# A nanobody interface on a DUF503 protein

## The starting design

The starting design was a nanobody that sat against a helical face of a DUF503 domain-containing protein from *Anaerobium acetethylicum*, reaching across to the neighbouring strands.

Target sequence: MVTGTAKITMYAPWVHSLKEKRMIVKSVCAKVRNKFNVSISEVEEQDTHQSIVLGLACVTGDAAFADRVIDHVLNFIEEITEAEIVDVKRELL

Starting nanobody: QVQLVESGGGLVQPGRSLRLSCAASGYTISSDLAAWYRQAPGKQRELVASILSKGRTNYADSVKGRFTISRDNGKNTVYLQMNSLKPEDTAVYYCNVDYPKYWGQGTQVTVSS

Folding the sequences together gives this model.
Amino acid sequence: MVTGTAKITMYAPWVHSLKEKRMIVKSVCAKVRNKFNVSISEVEEQDTHQSIVLGLACVTGDAAFADRVIDHVLNFIEEITEAEIVDVKRELL
Amino acid sequence: QVQLVESGGGLVQPGRSLRLSCAASGYTISSDLAAWYRQAPGKQRELVASILSKGRTNYADSVKGRFTISRDNGKNTVYLQMNSLKPEDTAVYYCNVDYPKYWGQGTQVTVSS
């Protein structure tokens, strides 16, 4: 059993309220969960309106597949939002 | 039909450099994710580096700072620049797109005195 994890830090410079940021977070997480068999949620910076930190996890029997799921999720996030991914810390457990 | 052809492998001394190439036909590399994997005898295949559609890269910890993945969309080719090679880098290196579907035949890299 392999668990793939990623902490994804994003920046949304046009966002001026927490309400607007949380709408972006909800939209991204819902779309990712709809397309991929992964767990994803906001895990840090919940009270900062331009910073978004998402936690991602997937379970698989194959380490190579876990890595590629993370790549595909990151690629999809870049397609569906204007928020810029500024850091990714990923790990296979 | 999709074809990936790796080249640029060989036998080199530790500390030297190699540049691997993966030329694609029947598939547009610039529109998708591409990756380099490697497999040493008796070991599982492992991700070495990946490059996303918009150019974000990721590297295995063991090669970070030494290897660079890049893409030339005009030549429909993905590269892996491997600097400061170590004996531990000895493996067959495979190019991959549209995981798990399309793989090249592999190119052998051997780092030995």

Every structure and outcome described here was computed, and no binding was measured. Residues are numbered sequentially along each chain, without an antibody numbering scheme.

The nanobody's CDR2 made most of the polar contacts. Its S50 hydrogen-bonded to target D71, S53 to N75, and K54 to the backbone of E78, while L52 lay against D71, L74 and N75. Binder R56 engaged target E78 and I85, and binder N58 rested on R90. From CDR1, L33 covered target D71, H72 and N75. The framework residues Y37 and L47 met target A64 and D67, respectively. In CDR3, Y99 lay against target A64, F65 and R68 and hydrogen-bonded to D62.

Each trial made one change to the nanobody and was compared with the template, the best design up to that point.

## CDR2 along the target helix

R56I underperformed the starting design by a wide margin in silico. The arginine had formed a salt bridge with target E78, hydrogen-bonded to the backbone of I85 and packed against that residue. Isoleucine can offer neither polar interaction, and the variant could not be placed on the target with confidence.

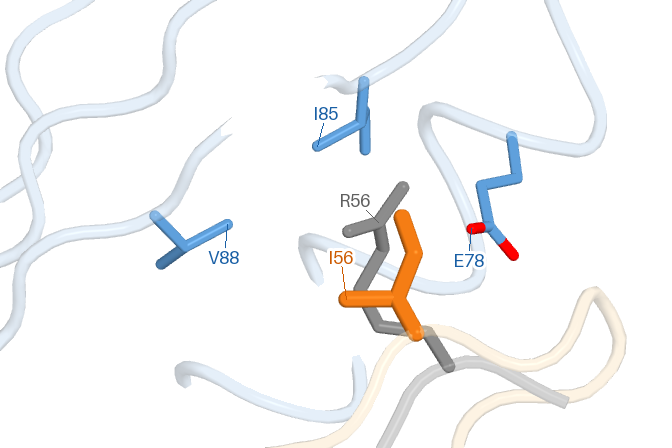
R56I near target E78, I85 and V88, with the old side chain gray, the new one orange and target residues blue, as in all close-ups. These views use one predicted model apiece and draw its polar contacts as dashes; the text counts only contacts that most of the models share.

K54A was also expected to hurt severely, leaving no dependable model of the complex. Alanine removed the amine that had bonded to the backbone of target E78. The lysine's positive charge may also have suited this acidic stretch of helix.

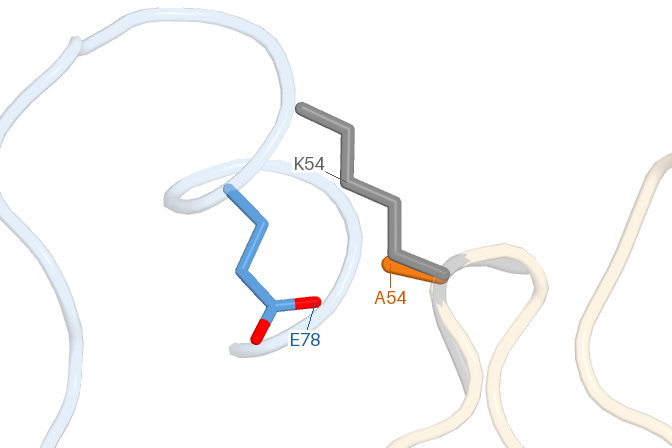
K54A overlaid on the template's pose, beside target E78.

L52F outperformed the starting design in silico and became the template. Phenylalanine lay against the same target residues as leucine, D71, L74 and N75, and the adjacent binder S53 gained a hydrogen bond to target E79. The broad ring probably covered the helix more fully and may have settled the loop around it.

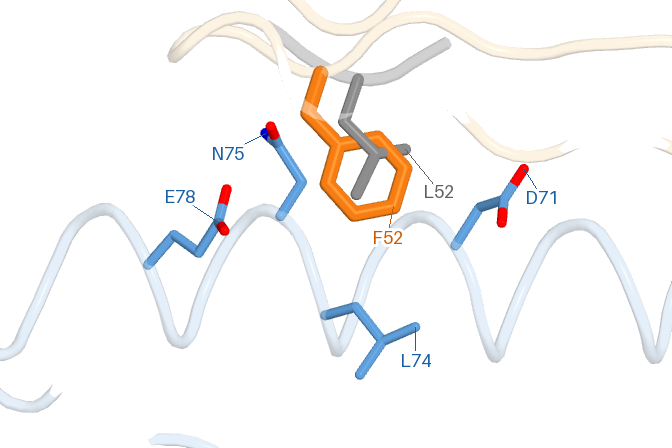
L52F with target D71, L74, N75 and E78.

On this template, K54F was predicted to hurt badly. The lysine had both rested against target E78 and bonded to its backbone, whereas the variant had no convincing placement. A large nonpolar side chain thus served no better than a small one, which suggested that the charged, hydrogen-bonding tip mattered.

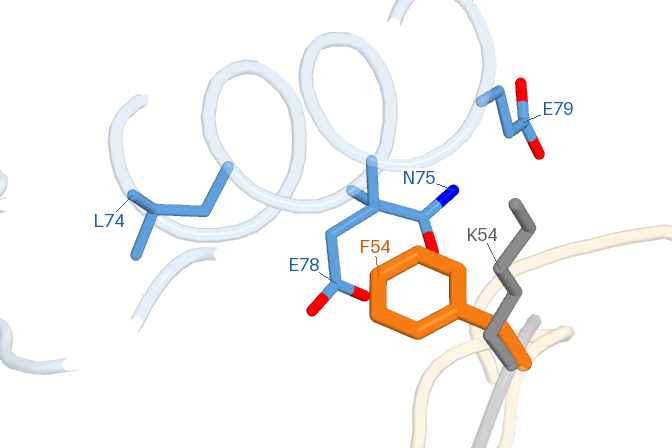
K54F overlaid on the template's pose, near target L74, N75, E78 and E79.

R56G underperformed heavily, with no reliably modelled complex. Glycine gave up the entire side chain that had linked target E78 to I85, and it may also have loosened the loop.

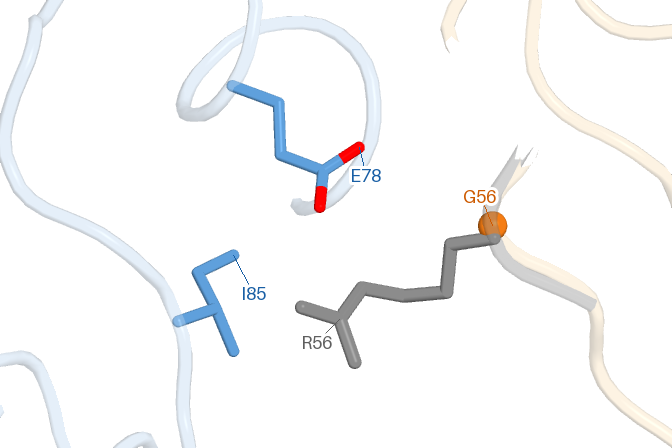
R56G overlaid on the template's pose, with target E78 and I85.

A large loss was likewise computed for R56E, whose position on the target was uncertain. Glutamate would bring a negative charge toward target E78 in place of a salt bridge, and it could not donate a hydrogen bond to the I85 backbone.

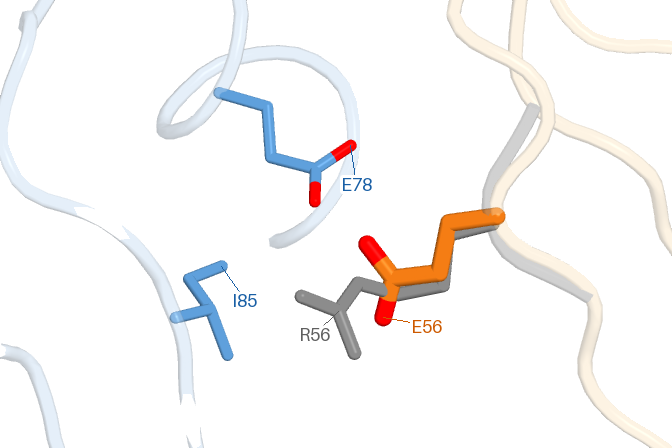
R56E overlaid on the template's pose, beside target E78 and I85.

F52Q fell far below the template in silico and yielded no trustworthy pose. The ring had covered target L74 along with D71 and N75. Although two of these are polar, a flexible amide apparently could not replace a nonpolar surface laid across them.

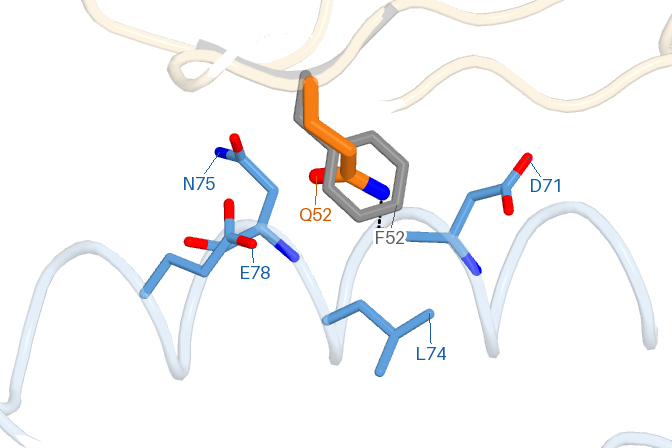
F52Q with target D71, L74, N75 and E78.

N58E was expected to hurt greatly. The asparagine had only grazed target D71 and R90, yet the variant could not be docked with confidence. Glutamate might have paired with R90, but its extra length and a charge close to D71 may have been harder to accommodate.

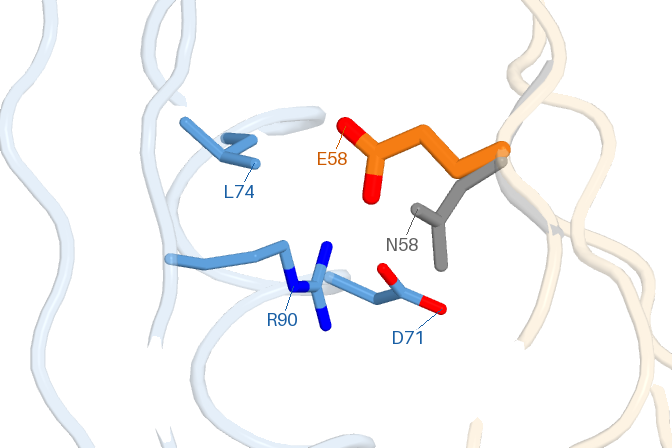
N58E overlaid on the template's pose, near target D71, L74 and R90.

F52R strongly underperformed in silico, and no reliable pose replaced the ring's packing on target D71, L74 and N75. Nearby acidic residues did not make arginine acceptable. Together with the glutamine result, this pointed to a need for hydrophobic bulk at binder position 52.

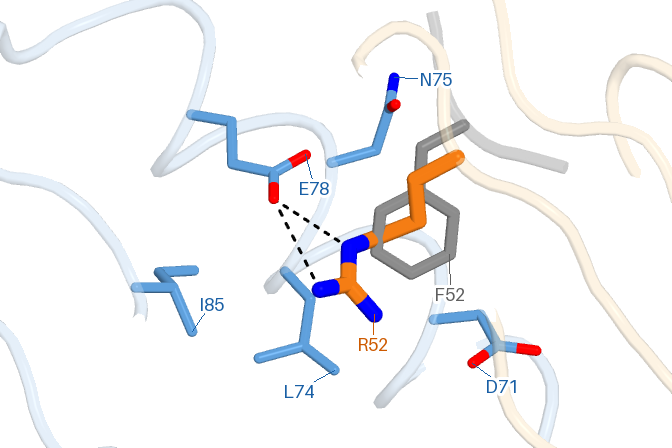
F52R among target D71, L74, N75, E78 and I85.

## CDR1 and the strand-facing side of CDR2

S31Y, in CDR1, was predicted to hurt severely and left the binding mode unresolved. The serine had made no consistent contact with the target, so the contacts did not explain the loss.

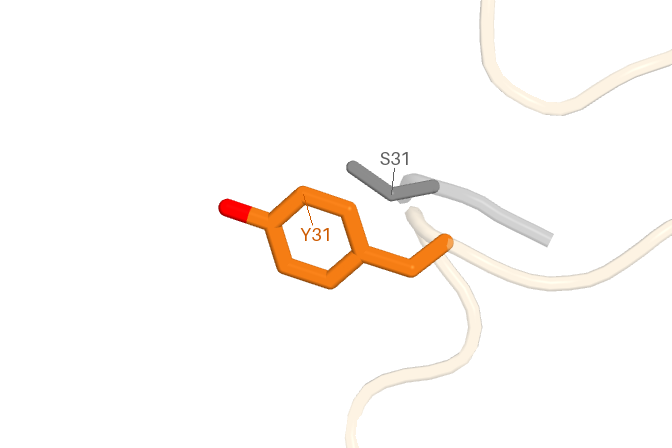
S31Y overlaid on the template's pose, with no target residue close enough to be drawn.

R56K underperformed by a wide margin despite keeping the positive charge, and it too lacked a credible pose. Arginine's longer side chain ends in a flat group with several hydrogen-bond donors, which plausibly let it hold target E78 and the I85 backbone at once. That reading fitted all four replacements tried there.

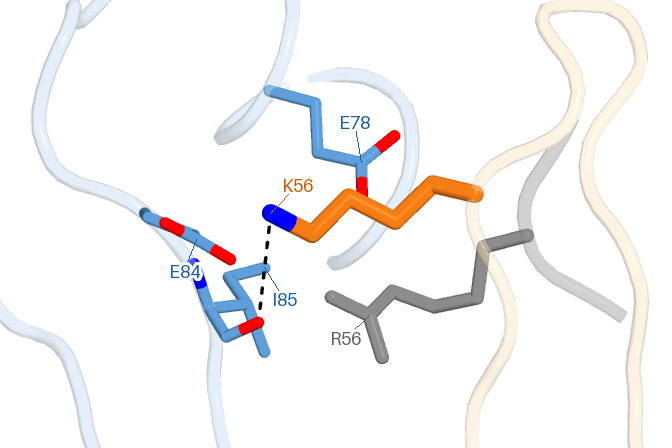
R56K with target E78, E84 and I85.

N58K was expected to hurt about as decisively, with no dependable complex predicted. Where asparagine had lightly brushed target D71 and R90, lysine would bring a long, positive side chain near the arginine. Since both charges had now fared poorly, length or charge of either sign seemed the likelier problem.

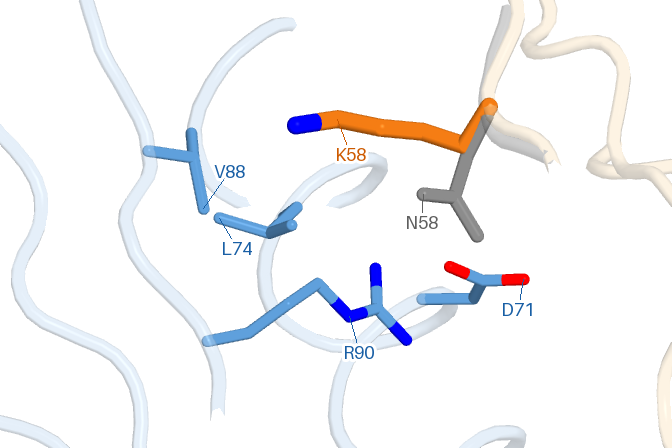
N58K overlaid on the template's pose, near target D71, L74, V88 and R90.

L33A fell well short of the template in silico, a large loss that left its placement in doubt. The CDR1 leucine had packed on target D71, H72 and N75, sharing part of the helix with binder F52. A methyl group was probably too small to fill that space.

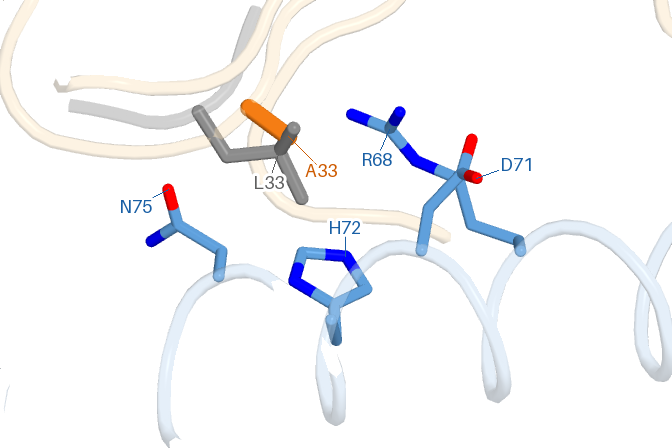
L33A with target R68, D71, H72 and N75.

## CDR3 and the margins of the interface

Y99L was expected to help, and it was carried forward with L52F as the new template. The tyrosine had lain against target F65 and R68, while leucine made only glancing contact with R68. The gain therefore came with less contact at this position, perhaps because the aromatic ring had fitted awkwardly.

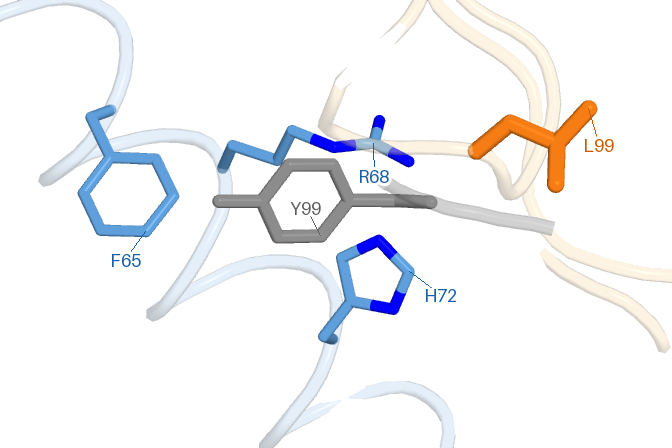
Y99L beside target F65, R68 and H72.

N58S performed about the same as the template in silico and was not retained. Serine gave up the faint contacts with target D71 and R90. Elsewhere, binder S53 lost its bond to target E79, and binder R56 lost its packing on E78 and its bond to the I85 backbone. A small neutral residue thus seemed tolerable at position 58, and those neighbouring contacts were apparently not each indispensable.

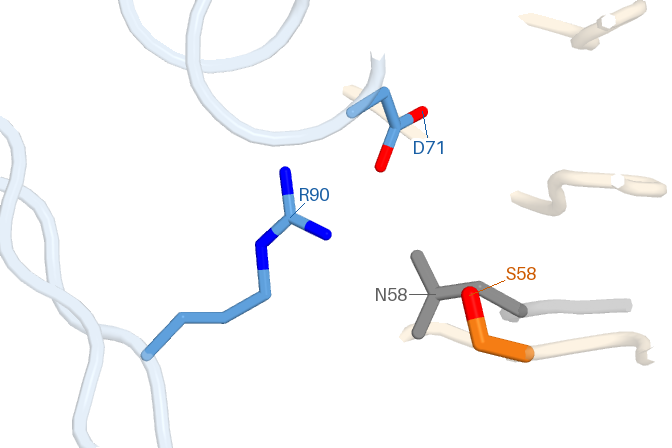
N58S with target D71 and R90.

L99F underperformed in silico, and leucine stayed. Phenylalanine packed on target F65, R68 and H72, where leucine had only skimmed R68. Both aromatic residues had now made more contact than leucine and fared worse, suggesting that a ring here carried a cost that its packing did not repay.

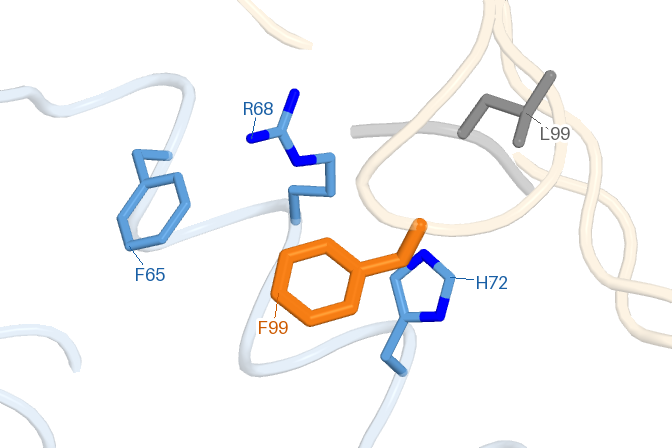
L99F against target F65, R68 and H72.

P100H was expected neither to help nor to hurt appreciably. The proline had rested on target R68, whereas histidine lay against F65. Binder Y37 gained packing on R68, and binder L99 gained packing on F65 and a hydrogen bond from its own backbone to R68. The rearrangement brought no clear benefit, so the template kept proline.

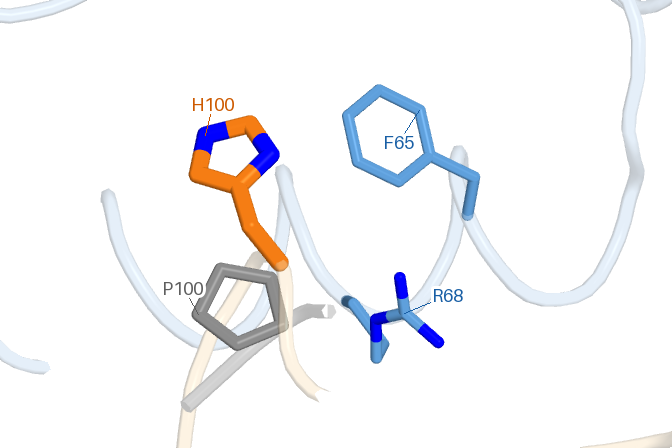
P100H with target F65 and R68.

L99A was roughly level with the template in silico and was not adopted. Leucine's light touch on target R68 gave way to a hydrogen bond between the alanine's backbone and that residue. Leucine's advantage over tyrosine therefore probably came from removing the ring more than from any packing of its own.

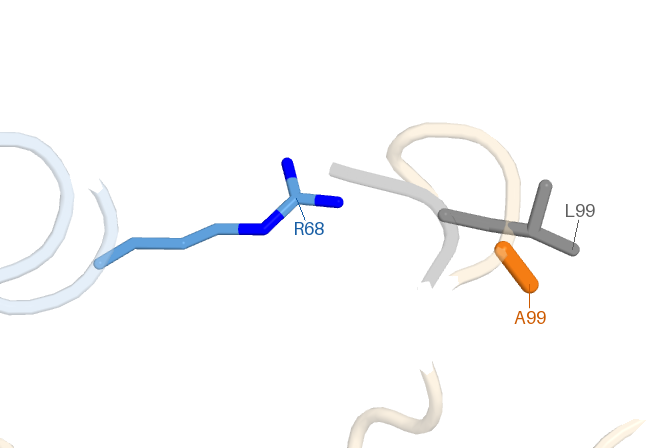
L99A beside target R68.

## What the target favored

The best design overall was L52F/Y99L, which far outperformed the starting nanobody in silico, although its interface was predicted with only moderate confidence.

Final nanobody: QVQLVESGGGLVQPGRSLRLSCAASGYTISSDLAAWYRQAPGKQRELVASIFSKGRTNYADSVKGRFTISRDNGKNTVYLQMNSLKPEDTAVYYCNVDLPKYWGQGTQVTVSS

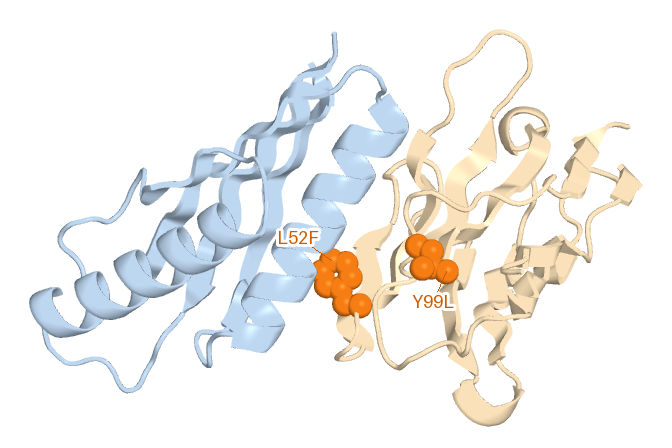
The final complex, with the target pale blue, the binder pale orange and the side chains that differ from the start shown as orange spheres.

The predictions favored a binder that covered the target helix from D71 to N75 with hydrophobic side chains: leucine at binder position 33 and phenylalanine at 52. Beside that patch they favored two basic residues, K54 bonding to the backbone of target E78, and R56 bridging E78 and the I85 backbone, a role that even lysine did not fill. Other modelled contacts went untested, including binder S50 with target D71, S53 with N75 and E79, N96 with R68, and the framework with A64 and D67.

At the margins, the predictions favored modest side chains: asparagine or serine at binder position 58 and leucine or alanine at 99, while 100 accepted proline or histidine. They argued against shrinking L33, placing a polar residue at 52, replacing K54 with a nonpolar residue, altering R56, adding a long charged side chain at 58, or putting tyrosine at 31 or an aromatic ring at 99.